Designing a nanobody against ribosomal protein bS18

How can a binder hold a surface that mixes oily side chains, positive charges and polar backbone? Covering hydrophobic groups is generally favorable, but polar groups stripped of water need new partners. This site on small ribosomal subunit protein bS18 from Katanobacteria poses that problem across helices and loops. Every structure and binding outcome here is a computational prediction, not a measurement.

Target: MAKKQKRKQPSQKTQNAALRTTCWFCDHDVTPDYKDPKTLGYFLTPRGRVLPRHITSVCASCQRGLAVQIKRARQLALIR

Starting nanobody: EVQLVESGGGLVQAGGSLRLSCVASGIISSYISMAWYRQPPGNERDWVATIFDGKPHYADSVKGRFTVSRDNAKNTLYLQMNSLEPEDTATYYCWDNGNRIWGQGTLVTVSS

A model of the two together, with the target as the first chain:
């Protein structure tokens, strides 16, 4: 198993590292997805409100997608 | 099954220090988001500090006095509380965002 590397690595990942942000979604090549409520939960307060970007460092684009996917997950009772 | 157990609370004089621990039992697949909250007597649970993706964040009322940290090898979240004030009196709770569970709480009482 590759060691979990905080900044990730070379080749394709060198280009990705040059574009790398602090945004968790961009850093992990993950898109907000209502069908994955555990991942969405990382970005919610205990009461279910979306954590502000100054805590999560999520970029504006991913924040908009996250909000949409959280709303959808709530409508489908997949999260609170 | 994941459980969180807080410890380290107690009675301390104003200006003193305490370190709280929150030990996670069970399998934790990720430590992306964990936090400390506190509930003062007769009040609602208030946010104190969060570690998100290794980065600490603090409520304004505790900045510079409290430090949140995590030891992944021990599955433990810490809250170092310095320069304690009577207003810090509360039951302190650990919160794991990934599993969305609370600990049982540990009481901190700060006397003048």
């Amino acid at each position: 198993m590759a060691k979990k590397q905080k900044r990730k690595q070379p080749s394709q990942k060198t280009q990705n590292a040059a574009l790398r942000t602090t945004c968790w979604f961009c850093d992990h090549d993950v898109t907000p997805d209502y069908k994955d409520p555990k991942t969405l939960g990382y970005f919610l307060t205990p009461r279910g409100r979306v954590l502000p970007r100054h805590i999560t460092s999520v970029c504006a684009s991913c924040q908009r997608g996250l909000a949409v996917q959280i709303k959808r997950a709530r409508q489908l009772a997949l999260i609170r | 099954e994941v459980q969180l157990v807080e410890s380290g609370g107690g009675l301390v004089q104003a200006g003193g220090s305490l370190r709280l621990s929150c030990v996670a039992s069970g399998i934790i697949s990720s430590y992306i988001s964990m936090a400390w909250y506190r509930q003062p007597p007769g009040n609602e649970r208030d946010w104190v500090a969060t570690i998100f993706d290794g980065k600490p964040h603090y409520a304004d009322s505790v900045k510079g006095r409290f430090t949140v940290s995590r030891d992944n090898a021990k599955n433990t979240l810490y809250l170092q509380m310095n320069s304690l004030e009577p207003e810090d009196t509360a039951t302190y709770y650990c919160w794991d965002n990934g599993n969305r569970i609370w600990g049982q709480g540990t009481l901190v009482t700060v006397s003048s």

Numbering is sequential along each chain, with no antibody scheme. Substitutions are always in the binder, whose recognition loops are CDR1, CDR2 and CDR3. Each variant is made from, and compared with, the best design so far, called the incumbent.

1. Problem: What does N99G+R100K do in CDR3? Solution: It is predicted to be neutral, and the incumbent stays. Binder Arg100 hydrogen-bonds to the backbone of target Thr45 and Pro46, whereas lysine only grazes target Gly41 and Leu44. Gly99 gives up a faint contact with target Lys38. Those hydrogen bonds appear dispensable here.

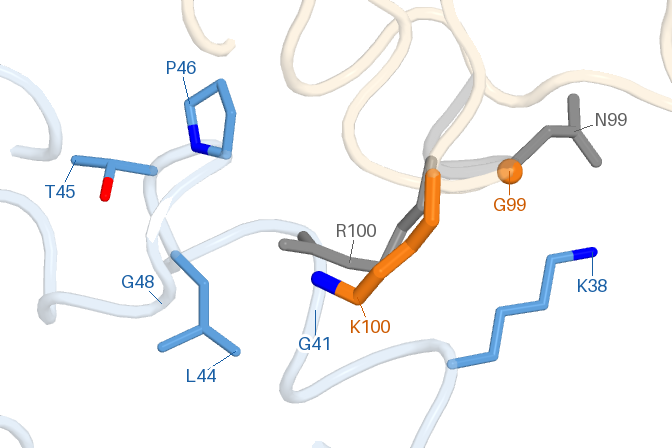
N99G+R100K near target Lys38, Thr45 and Pro46, with old side chains gray, new ones orange and target residues blue. In every panel, a dashed line is a polar contact in that particular model; a bond that most other predictions lack is treated as absent in the text.

2. Problem: How does I32A+S33L fare in CDR1? Solution: It ranks far worse, with no reliable binding pose. In the incumbent, Ile32 rests against target Trp24 and Tyr42, and Ser33 also meets Tyr42. Alanine may cover these rings poorly, or leucine may crowd them.

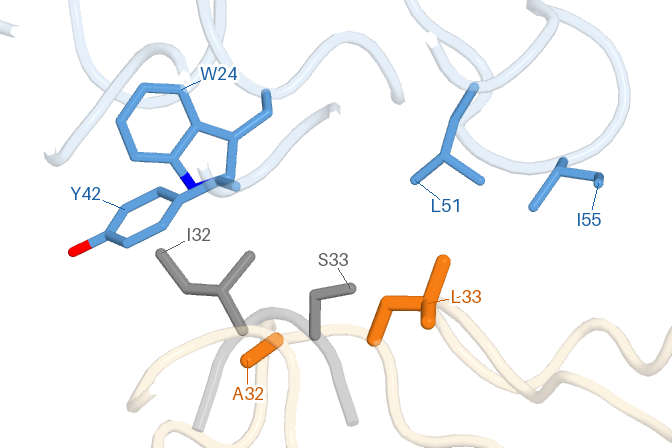
I32A+S33L beside target Trp24 and Tyr42.

3. Problem: What follows from H57M+G98I, in CDR2 and CDR3? Solution: The modelled interaction gets weaker, and the binder's placement becomes uncertain. Binder His57 lies against target Ile55 and hydrogen-bonds to its backbone, a bond methionine cannot donate. Isoleucine adds bulk where Gly98 skims target Lys38 and Tyr42. Either could be responsible.

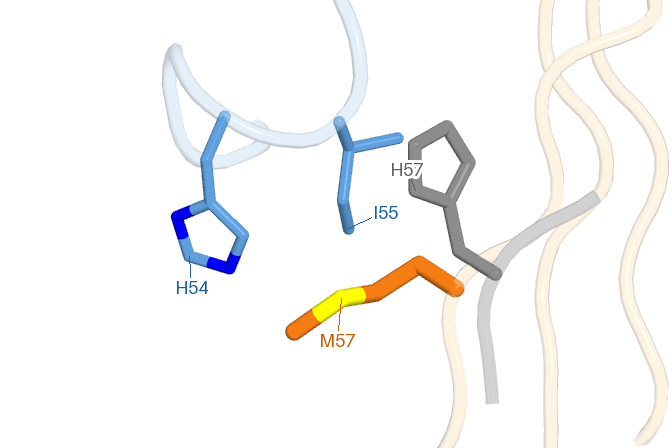
H57M near target His54 and Ile55.

4. Problem: Does I32G+H57K, in CDR1 and CDR2, help or hurt? Solution: It is expected to hurt, and yields no dependable pose. Glycine removes the side chain touching target Trp24 and Tyr42, while lysine replaces the ring against target Ile55 with a flexible, charged chain. Both plausibly cost packing.

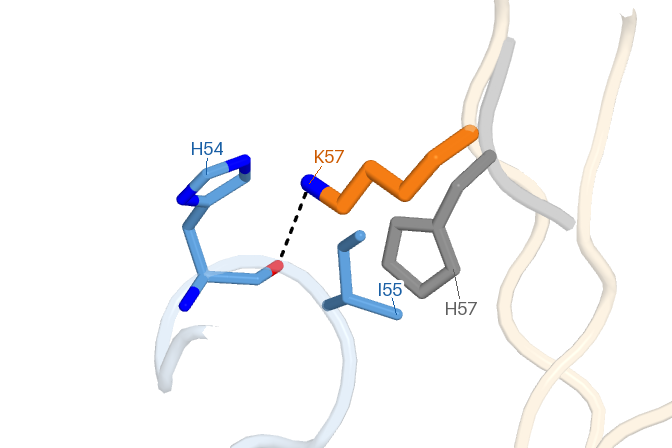
H57K near target His54 and Ile55.

5. Problem: What does F52W do in CDR2? Solution: The ranking is essentially unchanged, so the incumbent stays. Binder Phe52 contacts target Tyr42, Phe43 and Thr56, and the larger tryptophan also reaches Leu51 and Ile55. However, binder His57 loses its hydrogen bond, which may offset the wider hydrophobic coverage.

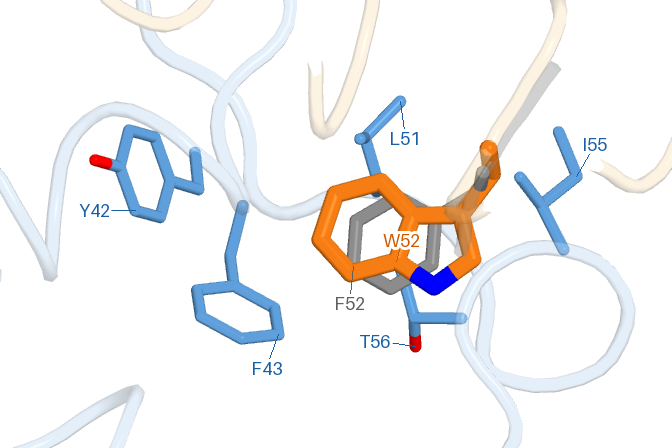
F52W among target Tyr42, Phe43, Leu51, Ile55 and Thr56.

6. Problem: How does K55Q+N97W, in CDR2 and CDR3, compare? Solution: It is predicted to be strongly deleterious, and the complex cannot be modelled with confidence. Binder Lys55 only brushes target Thr22 and Ser57, but Asn97 sits against target Tyr42 and hydrogen-bonds to the backbone of Tyr42 and Leu44. Bulky tryptophan in that close space is the likelier cause, though neither substitution is isolated.

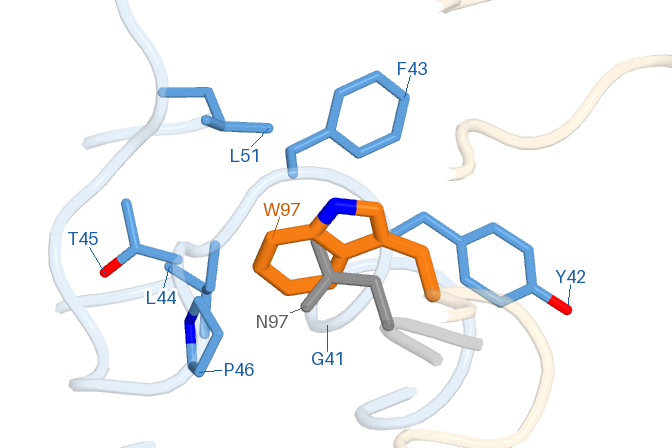
N97W near target Tyr42 and Leu44.

7. Problem: What about S33G+N97D, in CDR1 and CDR3? Solution: The modelled interaction gets much weaker, leaving no trustworthy pose. Glycine removes the serine side chain beside target Tyr42. Aspartate matches asparagine in size, but cannot donate hydrogen bonds and may place a negative charge near backbone carbonyls of target Tyr42 and Leu44. This pair alone cannot separate the effects.

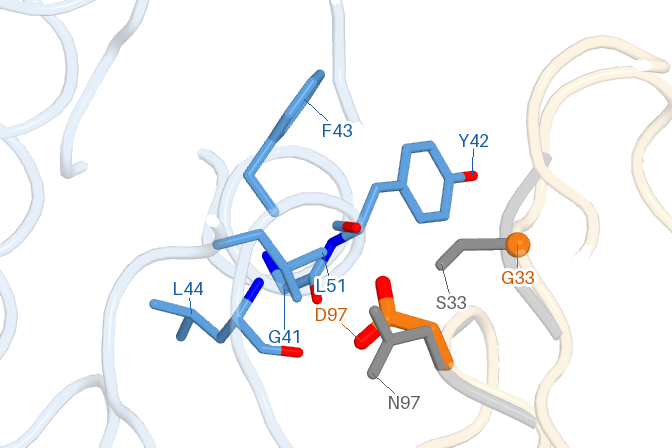
S33G+N97D overlaid on the earlier pose, near target Tyr42 and Leu44.

8. Problem: What does I32V+F52W do across CDR1 and CDR2? Solution: It ranks better and becomes the incumbent. Val32 keeps contact with target Tyr42 but lets go of Trp24. Binder Trp52 spreads over target Tyr42, Phe43, Leu51, Ile55 and Thr56, and hydrogen-bonds to the Thr56 backbone. Since F52W alone ranks about level, valine contributes, perhaps by letting the larger ring settle.

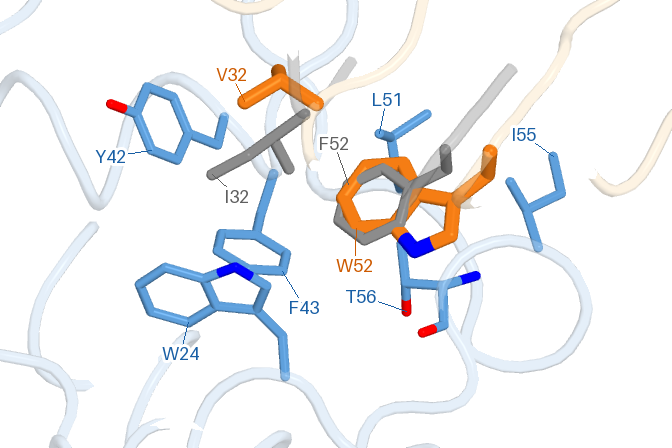
I32V+F52W near target Trp24, Tyr42, Phe43 and Thr56.

9. Problem: How does V32S+W52L fare at those same positions? Solution: It is expected to hurt badly, and no convincing pose emerges. Serine puts a polar group where valine meets target Tyr42. Leucine has neither tryptophan's broad face nor its donor for the target Thr56 backbone. Together they probably leave too little hydrophobic contact.

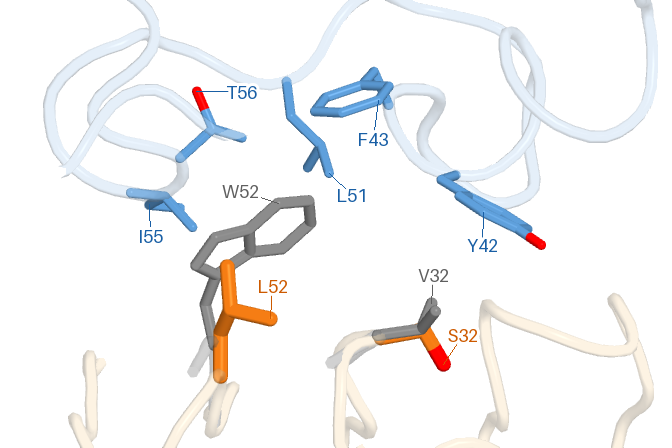
V32S+W52L overlaid on the earlier pose, near target Tyr42, Phe43 and Thr56.

10. Problem: What is the effect of G98S in CDR3? Solution: The predicted effect is neutral, and the substitution is not kept. Binder Gly98 hardly reaches target Tyr42, while serine lies against it. A small side chain seems to fit without adding much.

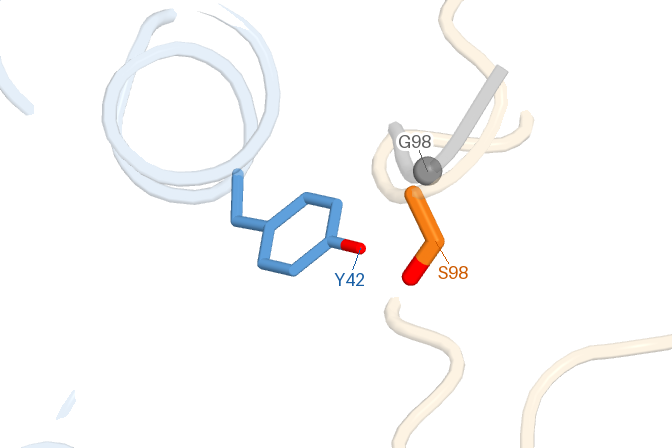
G98S beside target Tyr42.

11. Problem: And G98P at the same position? Solution: This variant ranks worse. Proline also rests on target Tyr42, so contact alone does not explain the result. Its ring restricts the backbone and removes an amide hydrogen, which may distort CDR3.

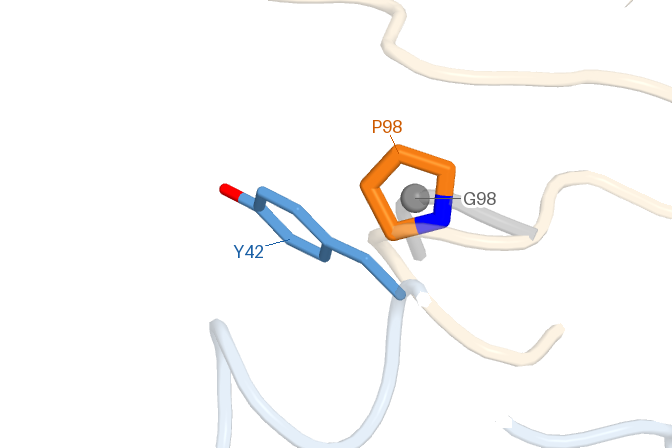
G98P beside target Tyr42.

12. Problem: What does W52F+K55L do in CDR2? Solution: The modelled interaction gets weaker. Of tryptophan's target partners, Phe52 keeps only Phe43, and it now touches Trp24. Binder Leu55 loses lysine's glancing contact with target Thr22, and binder Arg100 leaves target Leu44. The binder appears to shift, though either substitution could drive that.

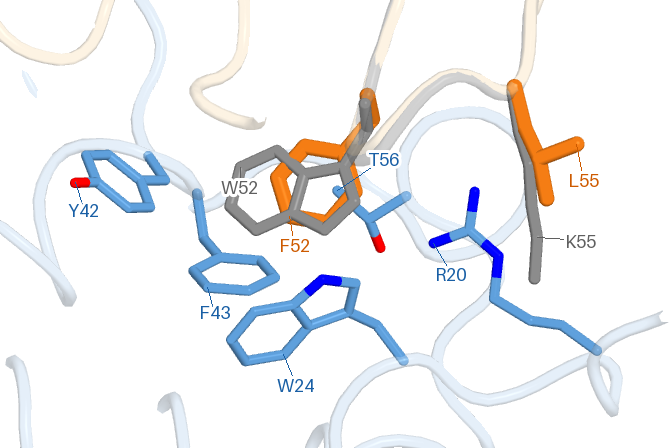
W52F+K55L near target Trp24, Phe43 and Thr56, with the old binder overlaid on the new pose.

13. Problem: How does N97S compare in CDR3? Solution: It ranks about level and is not kept. Serine still touches target Tyr42 but loses asparagine's backbone hydrogen bonds. Binder Ser33 and Trp52 now bond to the Tyr42 backbone, while Trp52 gives up its bond to target Thr56 and some packing. Neighbors apparently compensate when residue 97 is small and uncharged.

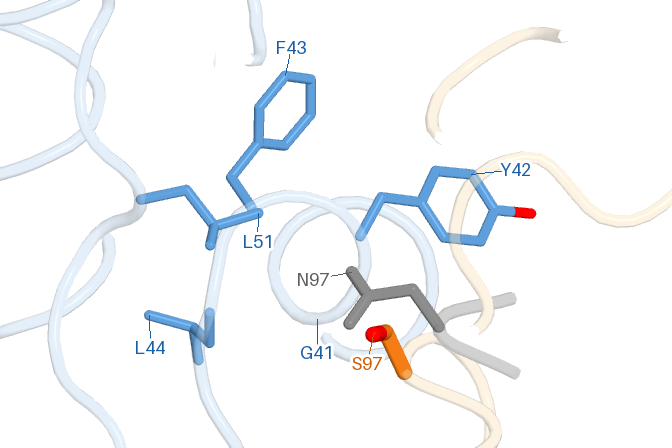
N97S near target Tyr42 and Leu44.

14. Problem: What follows from D53E+G98S, in CDR2 and CDR3? Solution: It is predicted to be beneficial, and both substitutions are carried forward. Binder Asp53 forms a salt bridge with target Arg20; the longer glutamate loses it and only skirts target Trp24 and His28. Ser98 again meets target Tyr42. G98S alone is about neutral, which points to glutamate or the combination, but the contacts do not explain the gain.

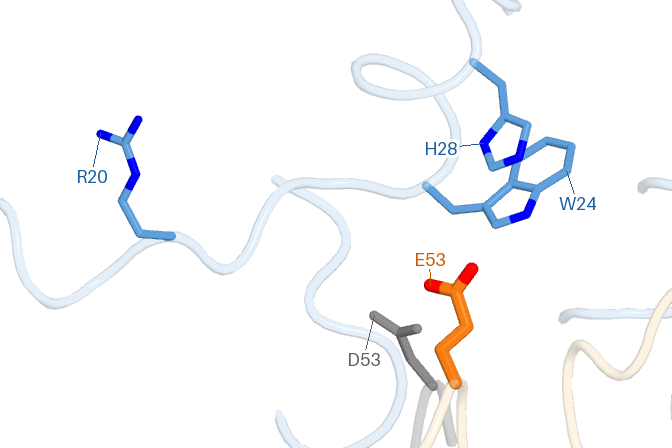
D53E near target Arg20, Trp24 and His28.

15. Problem: How does W52F+S98G, in CDR2 and CDR3, fare? Solution: It ranks below the incumbent. Phe52 keeps target Phe43, Leu51, Ile55 and Thr56, but loses Tyr42 and the Thr56 hydrogen bond. Gly98 only grazes target Lys38 and Tyr42, and binder Arg100 stops packing against target Gly41. Thinner coverage around Tyr42 may be the shared cost.

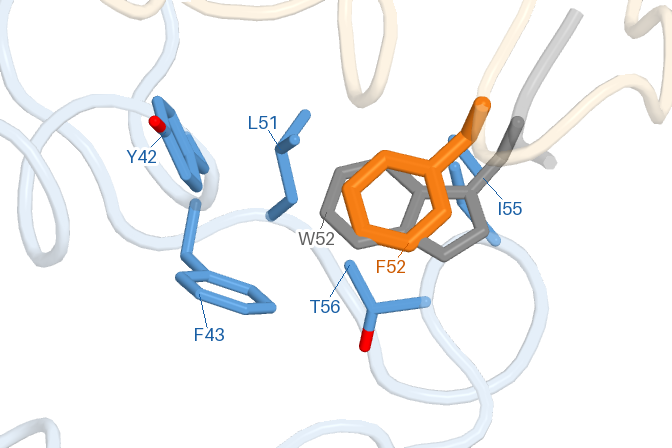
W52F among target Tyr42, Phe43, Leu51, Ile55 and Thr56.

16. Problem: What does V32A+W52F do across CDR1 and CDR2? Solution: The modelled interaction gets far weaker, with no credible placement. Both side chains touch target Tyr42 in the incumbent, and both shrink. The drop exceeds that of the other W52F pairs, suggesting that alanine is too small at position 32.

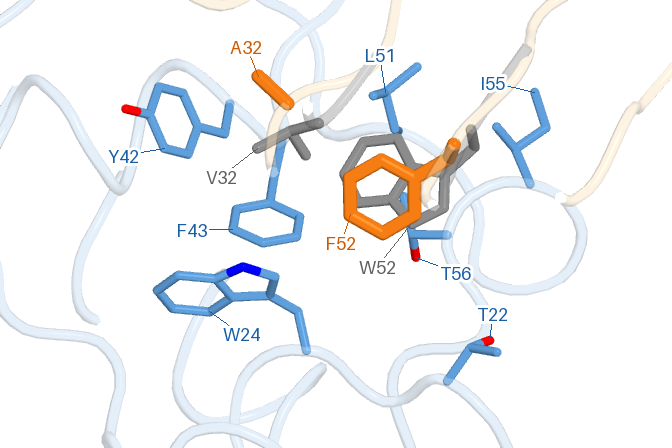
V32A+W52F near target Tyr42, Phe43 and Thr56.

17. Problem: Does T50I in CDR2 change the ranking? Solution: It makes little difference, and the incumbent stays. Isoleucine turns threonine's marginal contact with target Ile55 into real packing. Binder Trp52 and His57 already cover that residue, so more hydrophobic contact may be redundant.

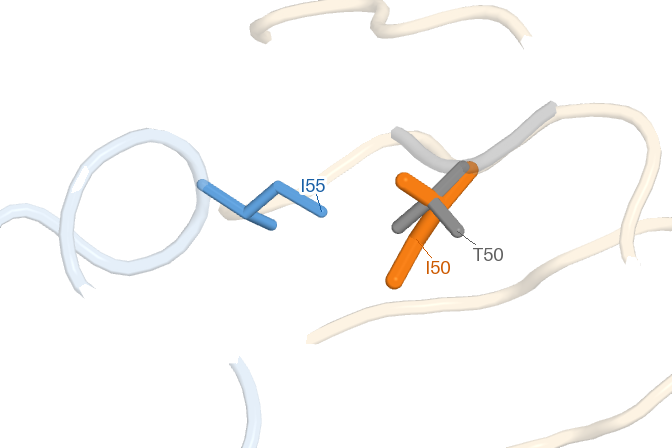
T50I beside target Ile55.

18. Problem: What does S33G do alone in CDR1? Solution: It is expected to help and gives a new incumbent. Neither serine nor glycine contacts the target consistently here, and binder Trp52 even loses its Tyr42 packing and Thr56 hydrogen bond on the target. The contacts offer no explanation; glycine may ease the loop's shape. In hindsight, aspartate is the likelier culprit in variant 7, although the background differs.

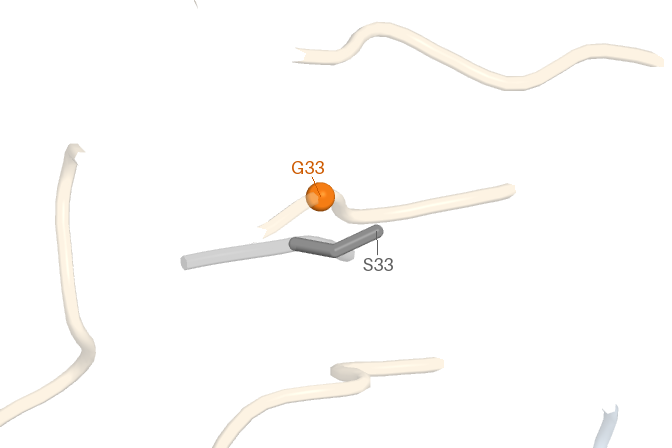
S33G, with no target residue close enough to draw.

19. Problem: How does V32S fare alone in CDR1? Solution: It is predicted to be deleterious. Serine loses valine's contact with target Tyr42, and new packing between binder Tyr31 and target Trp24 does not make up for it. This isolated change supports a hydrophobic side chain at position 32.

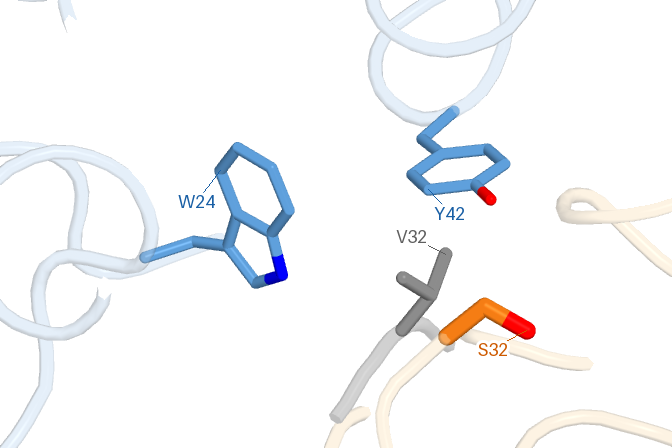
V32S near target Trp24 and Tyr42.

The best design overall is variant 18, carrying I32V+S33G+F52W+D53E+G98S. It ranks far better than the start, and its interface is predicted with confidence.

Final nanobody: EVQLVESGGGLVQAGGSLRLSCVASGIISSYVGMAWYRQPPGNERDWVATIWEGKPHYADSVKGRFTVSRDNAKNTLYLQMNSLEPEDTATYYCWDNSNRIWGQGTLVTVSS

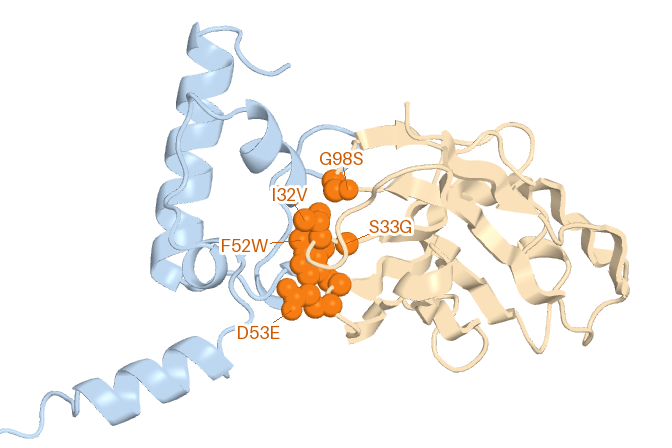
The whole final complex, with the target pale blue, the binder pale orange and side chains that differ from the start as orange spheres.

What does this target want? The predictions favor hydrophobic cover for its helical patch: a branched residue, valine, at binder position 32 against target Tyr42, and tryptophan at 52 over target Phe43, Leu51, Ile55 and Thr56. Binder His57 adds contact with Ile55, and its replacements rank worse, though only in pairs. Glycine at 33 is favored, as is Glu53 together with Ser98, for reasons the contacts leave unclear.

In CDR3, small uncharged residues suit positions 97 and 98. Asn97 bonds to the target backbone at Tyr42 and Leu44, though serine is tolerated; Arg100 also binds backbone, yet seems replaceable by lysine. Binder Tyr37, Trp95 and Trp102 surround target Pro46, and framework Glu44 pairs with target Arg47, but no variant tests these.

The predictions argue against tiny or polar residues at 32, proline at 98 and, on evidence from pairs only, a smaller side chain at 52 or tryptophan or aspartate at 97. Extra contact alone does not ensure stronger predicted binding.